An arginine on a loop between two strands is the landmark of this site on the FeS cluster biogenesis domain-containing protein from Nitrososphaera sp. Beside it runs a largely hydrophobic strand, where a 92-residue minibinder docks.

Target sequence: MVRITVSPDAARYLIRKMKRPNVIVYRDIFRAKRGSVFILRVRAADGREPGGQFEASDHAGVTVWVESEFLRRLAPGEGISIGLDRGLIKSLKVEMASERISALA

Starting binder: SEEEEIEEEIEFQYENYTVRYIPFKKGTALLEIYLNETDKDGKKRKRRVVRLKIPSFNEDDLKEFVKEFVDYIAKNPDVSNSPIFPAKEDEQ

In silico complex, binder last:
């Protein structure tokens, strides 16, 4: 089972802004001539289900939708954390939860 | 086992970025890209915006990849420090 966490700050922020707080975790892709990379992104969506292949789970009062193919590629013990970036504008952030992934990031 | 000679760390400048490339014997490499900045006191510093495991590239392919990826980051500045993964189909 993939481990997903939503920080208390992120959950409170989403619940305050939305009637049905959802987040969508997806892979953006950068395609270059010599190879491609995935970039893990997160956005909020009030009550709307994403199209395509996503899996939902509830965490801290927030429904988290994660792209199914990304979930299948996670190694055992890997997971994701959704937090709140409090820069100039509050925004969601996503991080990998694993010692192996953290060493690369 | 056979040992392959790989150049030590390569560092070069591209626009306002400093690029470090560290190849490993197993055919992968570490790519780091730093944004060159001047702070409020006029001192120069470097802030890391990319750390990514990639396949080994020759110098020309590396420079081409870096050019394309930096252009992408400039258009998508919220990508800095996001989790980034290789997307080779057969290795995932």
């Amino acid at each position: 089972m993939v481990r997903i966490t939503v920080s208390p700050d992120a959950a409170r922020y989403l619940i305050r802004k939305m009637k049905r707080p959802n987040v969508i975790v997806y892979r953006d892709i950068f395609r270059a001539k010599r190879g491609s990379v995935f970039i893990l992104r997160v956005r909020a969506a009030d009550g709307r289900e994403p199209g395509g292949q996503f899996e939902a789970s509830d965490h801290a009062g927030v429904t988290v939708w994660v792209e199914s193919e990304f979930l299948r590629r996670l190694a055992p013990g890997e997971g994701i954390s959704i937090g709140l970036d409090r820069g100039l504008i509050k925004s969601l952030k996503v991080e990998m939860a694993s010692e192996r992934i953290s060493a690369l990031a | 086992s056979e040992e392959e000679e790989i150049e030590e760390e390569i560092e070069f400048q591209y626009e306002n970025y400093t690029v470090r490339y560290i190849p490993f014997k197993k055919g992968t490499a570490l790519l780091e890209i730093y944004l060159n900045e001047t702070d409020k006191d006029g001192k120069k510093r470097k802030r890391r915006v990319v750390r990514l495991k990639i396949p080994s590239f020759n110098e020309d392919d590396l420079k081409e990849f870096v050019k394309e990826f930096v252009d992408y980051i400039a258009k998508n500045p919220d990508v800095s420090n996001s989790p980034i993964f290789p997307a080779k189909e057969d290795e995932q």

All structures here are predicted, and the effect of each edit is inferred from those predictions, not measured.

At the outset, the binder's fifth strand and the loop before it form backbone hydrogen bonds with target S36, F38 and L40. Its first helix covers target F30, A32 and V37 and reaches the landmark, R34. Each mutant is built on the best design so far, the incumbent, and compared with it.

How do R48F and F65L look for binding? Binder R48 has no stable contact, while F65, on the first helix, rests against target A32. Very poor: predicted binding deteriorates sharply. The mutant cannot be placed reliably, perhaps because leucine fills less space than the ring it replaces.

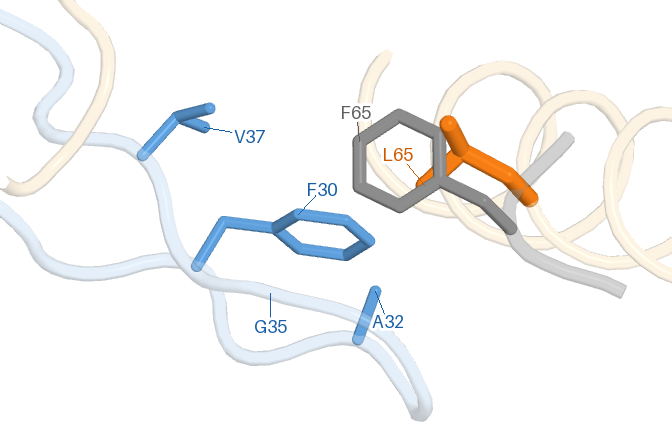
F65L near target F30, A32 and V37, with the old side chain gray, the new one orange and target residues blue. These views use one predicted model apiece and draw its polar contacts as dashes; the text counts only contacts that most of the models share.

Are L52Y and V79I tolerated without loss of affinity? Binder L52, on the fourth strand, meets target V37, and V79, on the second helix, meets target I39. No, predicted affinity is lost. The docking becomes uncertain, and either larger side chain could be crowding the interface.

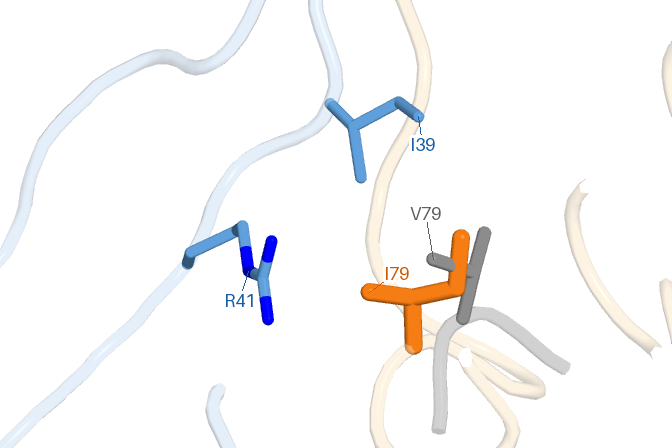
V79I beside target I39 and R41.

Is binding lost with P86F and A87V? On the binder's fifth strand, P86 only grazes target S36, V37 and F38, while A87 bonds to the S36 backbone and touches F38. No, predicted binding rises greatly, and this mutant becomes the incumbent. F86 lies along target R34, G35 and S36, and V87 keeps the backbone bond. Binder S56 now bonds to target R34, and binder D61 moves its salt bridge from R34 to K33. Both new residues suit strands, and the ring covers the target's loop, so either may contribute.

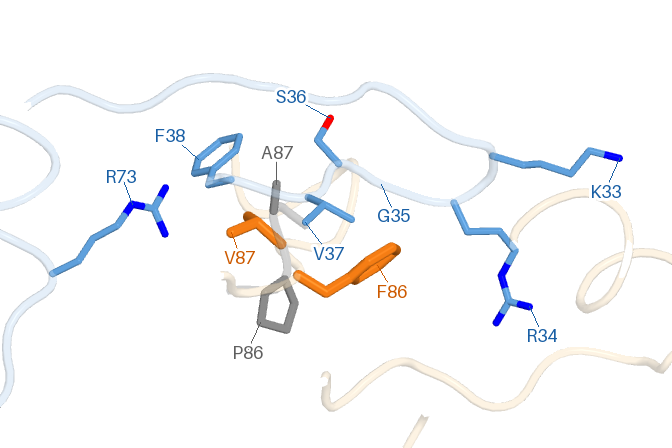
P86F and A87V along target R34, G35, S36 and F38.

How do L52Y and E64P look for binding? Binder L52 touches target V37, and helical E64 brushes target K33. Very poor, with a steep predicted decline. No dependable complex emerges. Proline probably disturbs the helix, though tyrosine at 52 is again a suspect.

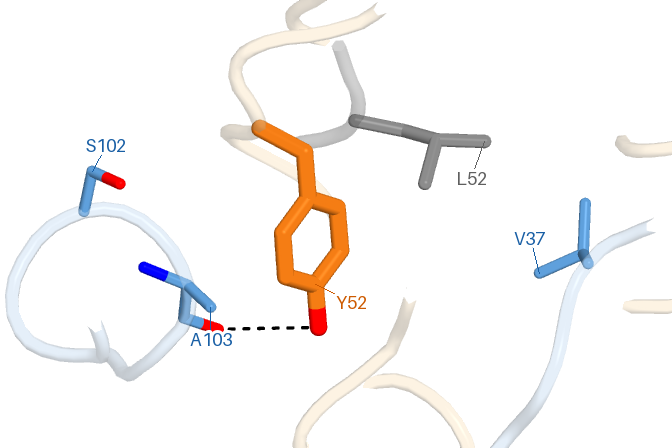
L52Y near target V37, S102 and A103.

Are S82I and V87I tolerated without loss of affinity? Binder S82, in a loop, skims target I39 and L40, while V87 bonds to target S36 and leans on F38. No, modelled affinity falls. I82 engages target I39, L40 and R41, and I87 reaches target R73, but binder V79 leaves I39. Added bulk may simply displace existing packing.

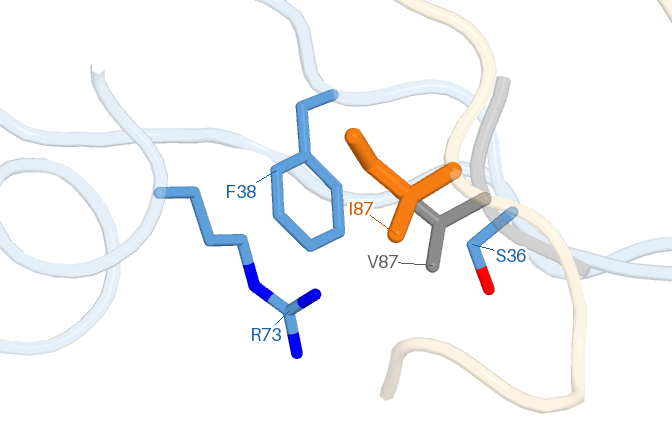
V87I with target S36, F38 and R73.

Is binding lost with F57Y and F86A? Binder F57 lightly touches target K33 and R34 from a loop, and F86 covers target R34 through S36. Yes, predicted binding declines heavily. Y57 gains a hydrogen bond to the target's R34 backbone, but A86 hardly reaches the target, and binder S56 and D61 lose their newly acquired partners. The missing ring is the likelier cause.

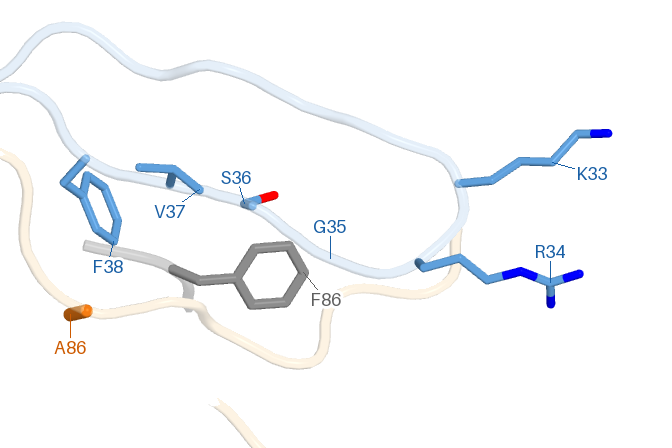
F86A beside target R34, G35 and S36.

How do F69H and E91K look for binding? Binder F69 sits on target F30 and V37, and E91, in the tail, bonds to target R73 through the backbone. Very poor: computed binding drops a long way. The placement is unreliable. Histidine is probably too polar for that patch, and lysine may be unwelcome near an arginine.

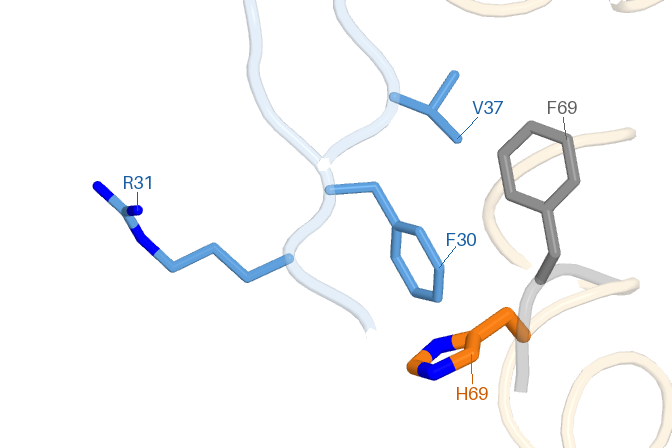
F69H, laid onto the earlier design's pose, near target F30, R31 and V37.

Are L52R and E91D tolerated without loss of affinity? Binder L52 contacts target V37, and E91 has its bond to target R73. No, expected affinity weakens. Neither replacement holds a contact, and binder F86 slips off target R34. A charged side chain seems a poor partner for valine.

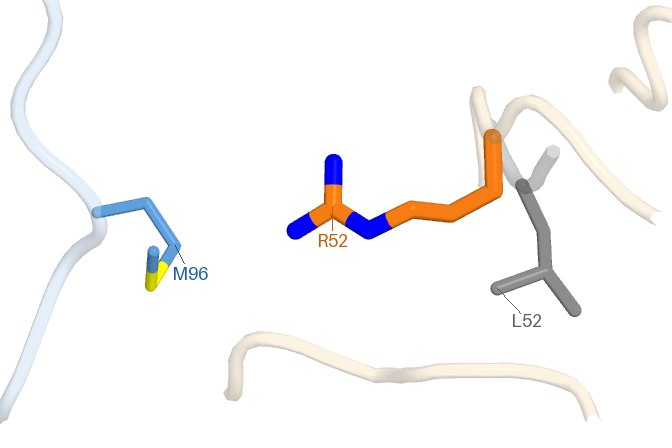
L52R, with the old binder laid onto the new pose, near target M96.

Is binding lost with L52N and Q92R? Binder L52 lies against target V37, and the terminal Q92 hydrogen-bonds to target S36. Yes, predicted binding declines. Both contacts disappear, again suggesting that a polar residue at 52 cannot replace leucine, though the tail edit may share the blame.

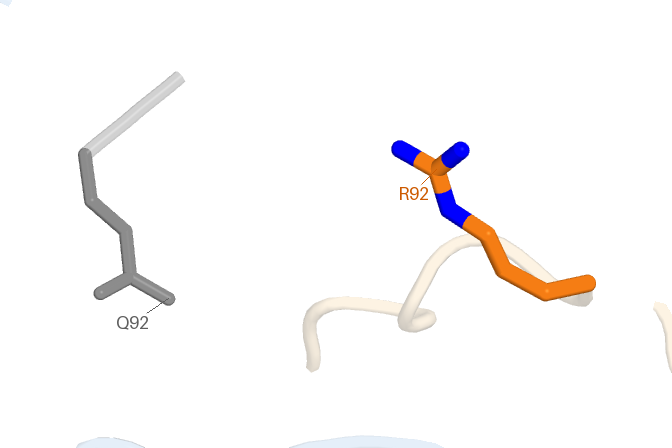
Q92R, with the old binder laid onto the new pose and no target residue close enough to draw.

How do F69Y and Y72V look for binding? Binder F69 covers target F30 and V37, while Y72, further along the helix, spans target F30 and I39 and bonds to R41. Very poor, with much weaker binding predicted. No trustworthy pose remains. Plausibly valine is too short, or the added hydroxyl at 69 dislikes burial.

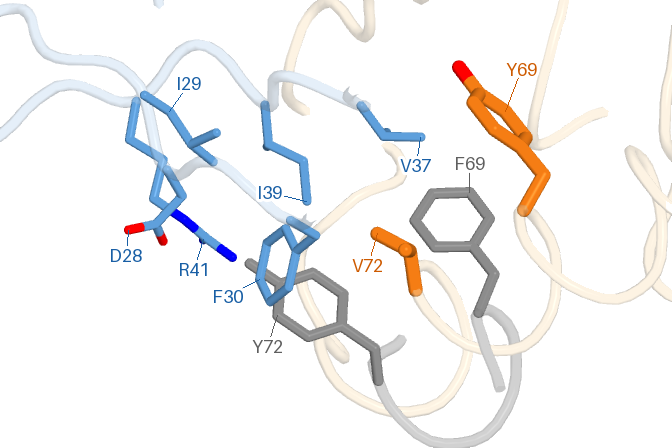
F69Y and Y72V facing target F30, V37, I39 and R41.

Are Y72D and F85W tolerated without loss of affinity? Binder Y72 touches target F30, I39 and R41, and F85 pairs with the target's F38 backbone while contacting F38 and F70. No, the predicted loss is large. The binder's position is left in doubt. Aspartate puts charge against a hydrophobic surface, and tryptophan may be too big.

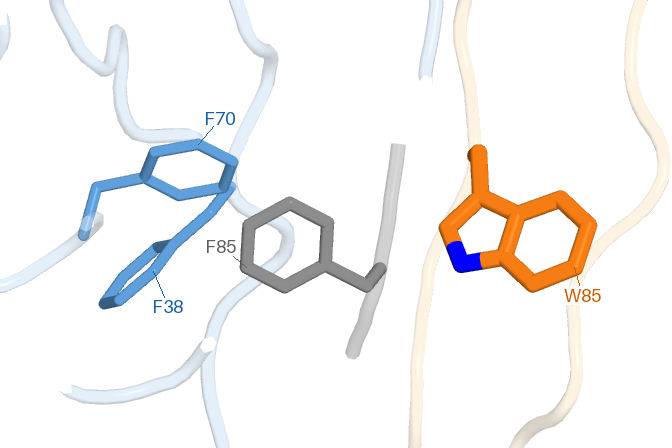
F85W, laid onto the earlier design's pose, beside target F38 and F70.

Is binding lost with D78L and F86V? Binder D78 forms a salt bridge with target R41, and F86 lies over target R34 through S36. Yes, modelled binding falls sharply. The pose shifts, the salt bridge goes, and V86 only brushes target S36 and V37. As with alanine, a smaller residue at 86 seems unable to cover the loop, though the lost charge may matter too.

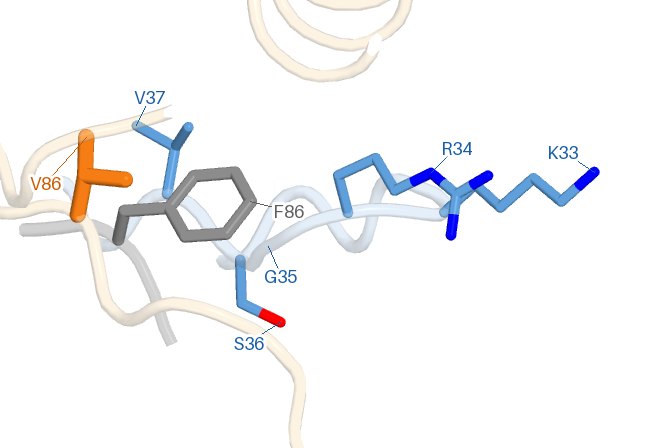
F86V near target R34, G35, S36 and V37.

How do Y72N and F85Y look for binding? Binder Y72 bridges target F30, I39 and R41, and F85 meets target F38 and F70. Very poor: predicted binding deteriorates greatly. Y85 trades target F70 for L40 and M96, bonding to the M96 backbone, but N72 retains only target F30, and binder D78 loses its salt bridge. The losses around 72 probably outweigh any gain.

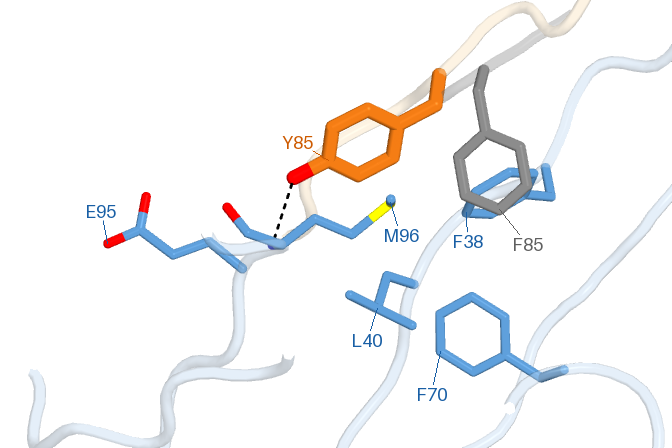
F85Y among target F38, L40, F70 and M96.

Are D61P and K88I tolerated without loss of affinity? Binder D61, in the first helix, pairs with target K33, and K88 grazes target R34 and G35. No, computed affinity slips. I88 stays just as peripheral, while P61 has no lasting contact, so the missing salt bridge or a strained helix is the likelier explanation.

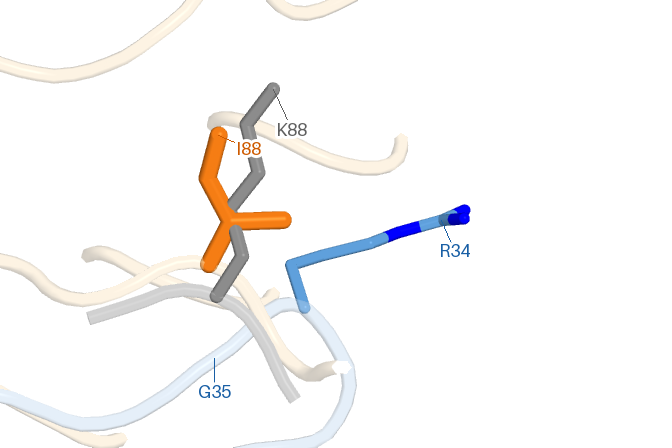
K88I near target R34 and G35.

Is binding lost with Y72P and Q92T? Binder Y72 contacts target F30, I39 and R41, and Q92 bonds to target S36. Yes, a large decline is predicted. P72 keeps only target F30, and T92 lets go, though binder E89 picks up target S36. Proline likely costs both the ring's reach and helix stability.

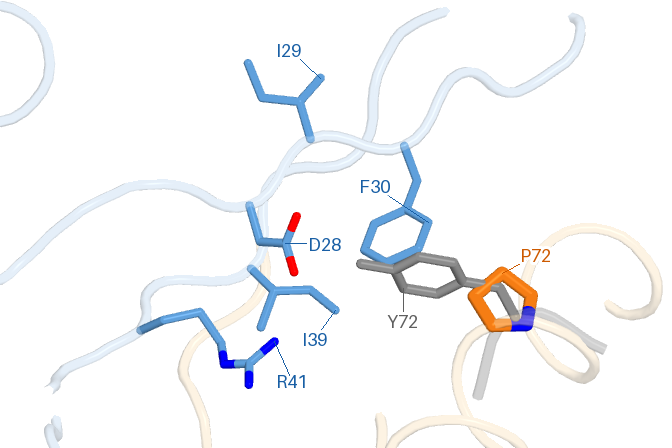
Y72P facing target D28, F30, I39 and R41.

How do F65Y and F69Y look for binding? Both binder rings touch target F30 and V37, and F65 also meets A32. Very poor, with predicted binding far weaker. No convincing complex forms. Only hydroxyls have been added, suggesting that at least one of these positions has no room or partner for a polar group.

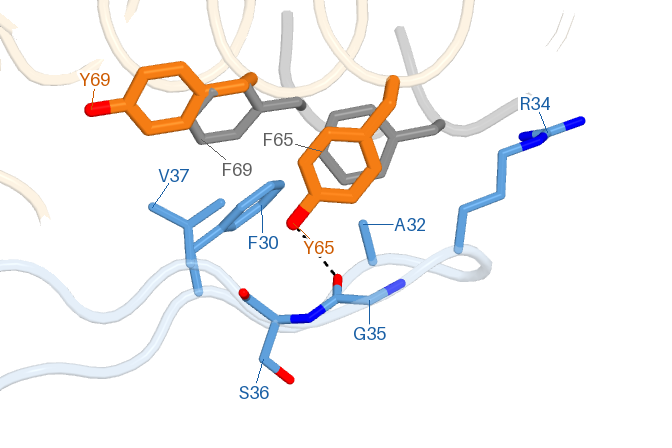
F65Y and F69Y over target F30, A32 and V37.

Are E91D and Q92L tolerated without loss of affinity? In the binder's tail, E91 bonds to target R73 and Q92 to target S36. Yes, with predicted affinity about unchanged, so the incumbent stays. D91 loses contact, and L92 settles against target S36 and F38. These hydrogen bonds look dispensable, which points to L52R as the cause of the earlier loss alongside E91D.

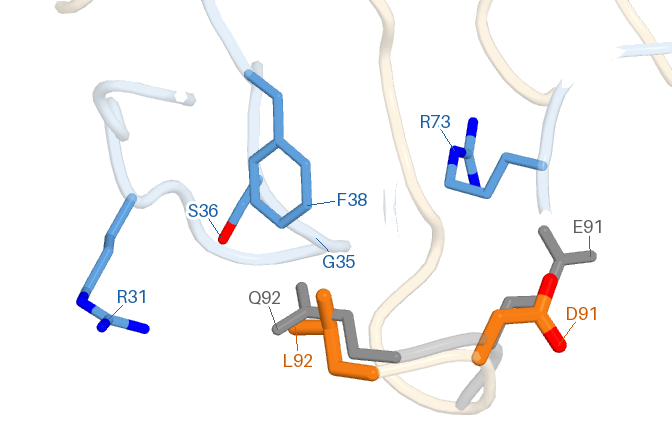
E91D and Q92L near target S36, F38 and R73.

Is binding lost with P55F and D61P? Binder P55 skims target R34, and D61 has its salt bridge with target K33. Yes, expected binding declines. F55 finds no regular partner, while P61 touches target R34 but cannot pair charges. Both mutants with this proline fare worse, hinting that aspartate is useful here.

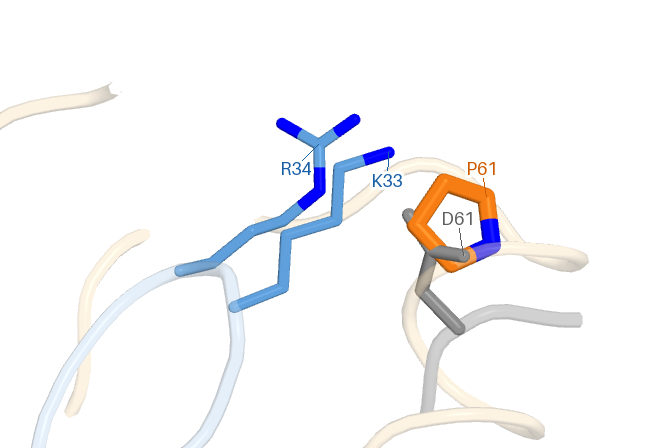
D61P beside target K33 and R34.

How do L52M and F85T look for binding? Binder L52 touches target V37, and F85 pairs with the target's F38 backbone, its ring against F38 and F70. Promising: predicted binding improves, and this mutant becomes the incumbent. M52 keeps target V37. T85 keeps the backbone bond and now meets target I101 and L104, while binder N76 and N81 gain hydrogen bonds to target R41 and D85. Methionine stays hydrophobic, and the smaller threonine may let the target's helix approach, but neither edit is tested alone.

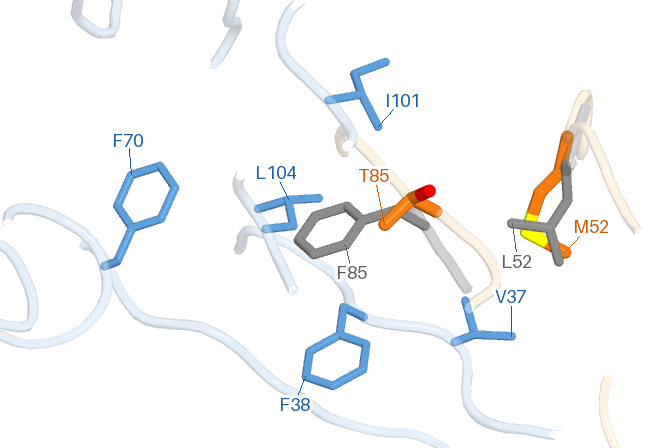
L52M and F85T with target V37, F38, F70, I101 and L104.

That mutant is the best overall. It carries L52M, F85T, P86F and A87V, has a confidently modelled interface, and is predicted to bind far better than the starting design.

Final binder: SEEEEIEEEIEFQYENYTVRYIPFKKGTALLEIYLNETDKDGKKRKRRVVRMKIPSFNEDDLKEFVKEFVDYIAKNPDVSNSPITFVKEDEQ

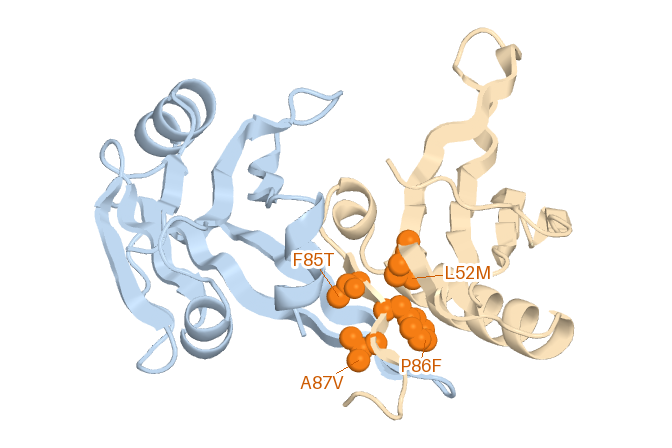
The final complex, with the target pale blue, the binder pale orange and side chains that differ from the start as orange spheres.

Since every mutant pairs two edits, preferences at single positions remain inferences. The predictions favor a binder that pairs its backbone with target S36, F38 and L40, using compact, strand-friendly threonine and valine at binder 85 and 87, with phenylalanine at 86 over the target's R34 loop. Over target F30, A32, V37 and I39, they favor phenylalanines at binder 65 and 69, tyrosine at 72, and methionine or leucine at 52. At the edges, aspartates at binder 61 and 78 suit the target's basic K33, R34 and R41, while the binder's tail seems more forgiving. They disfavor polar replacements at binder 52, 65 and 69, smaller side chains at 72 and 86, and proline in the first helix.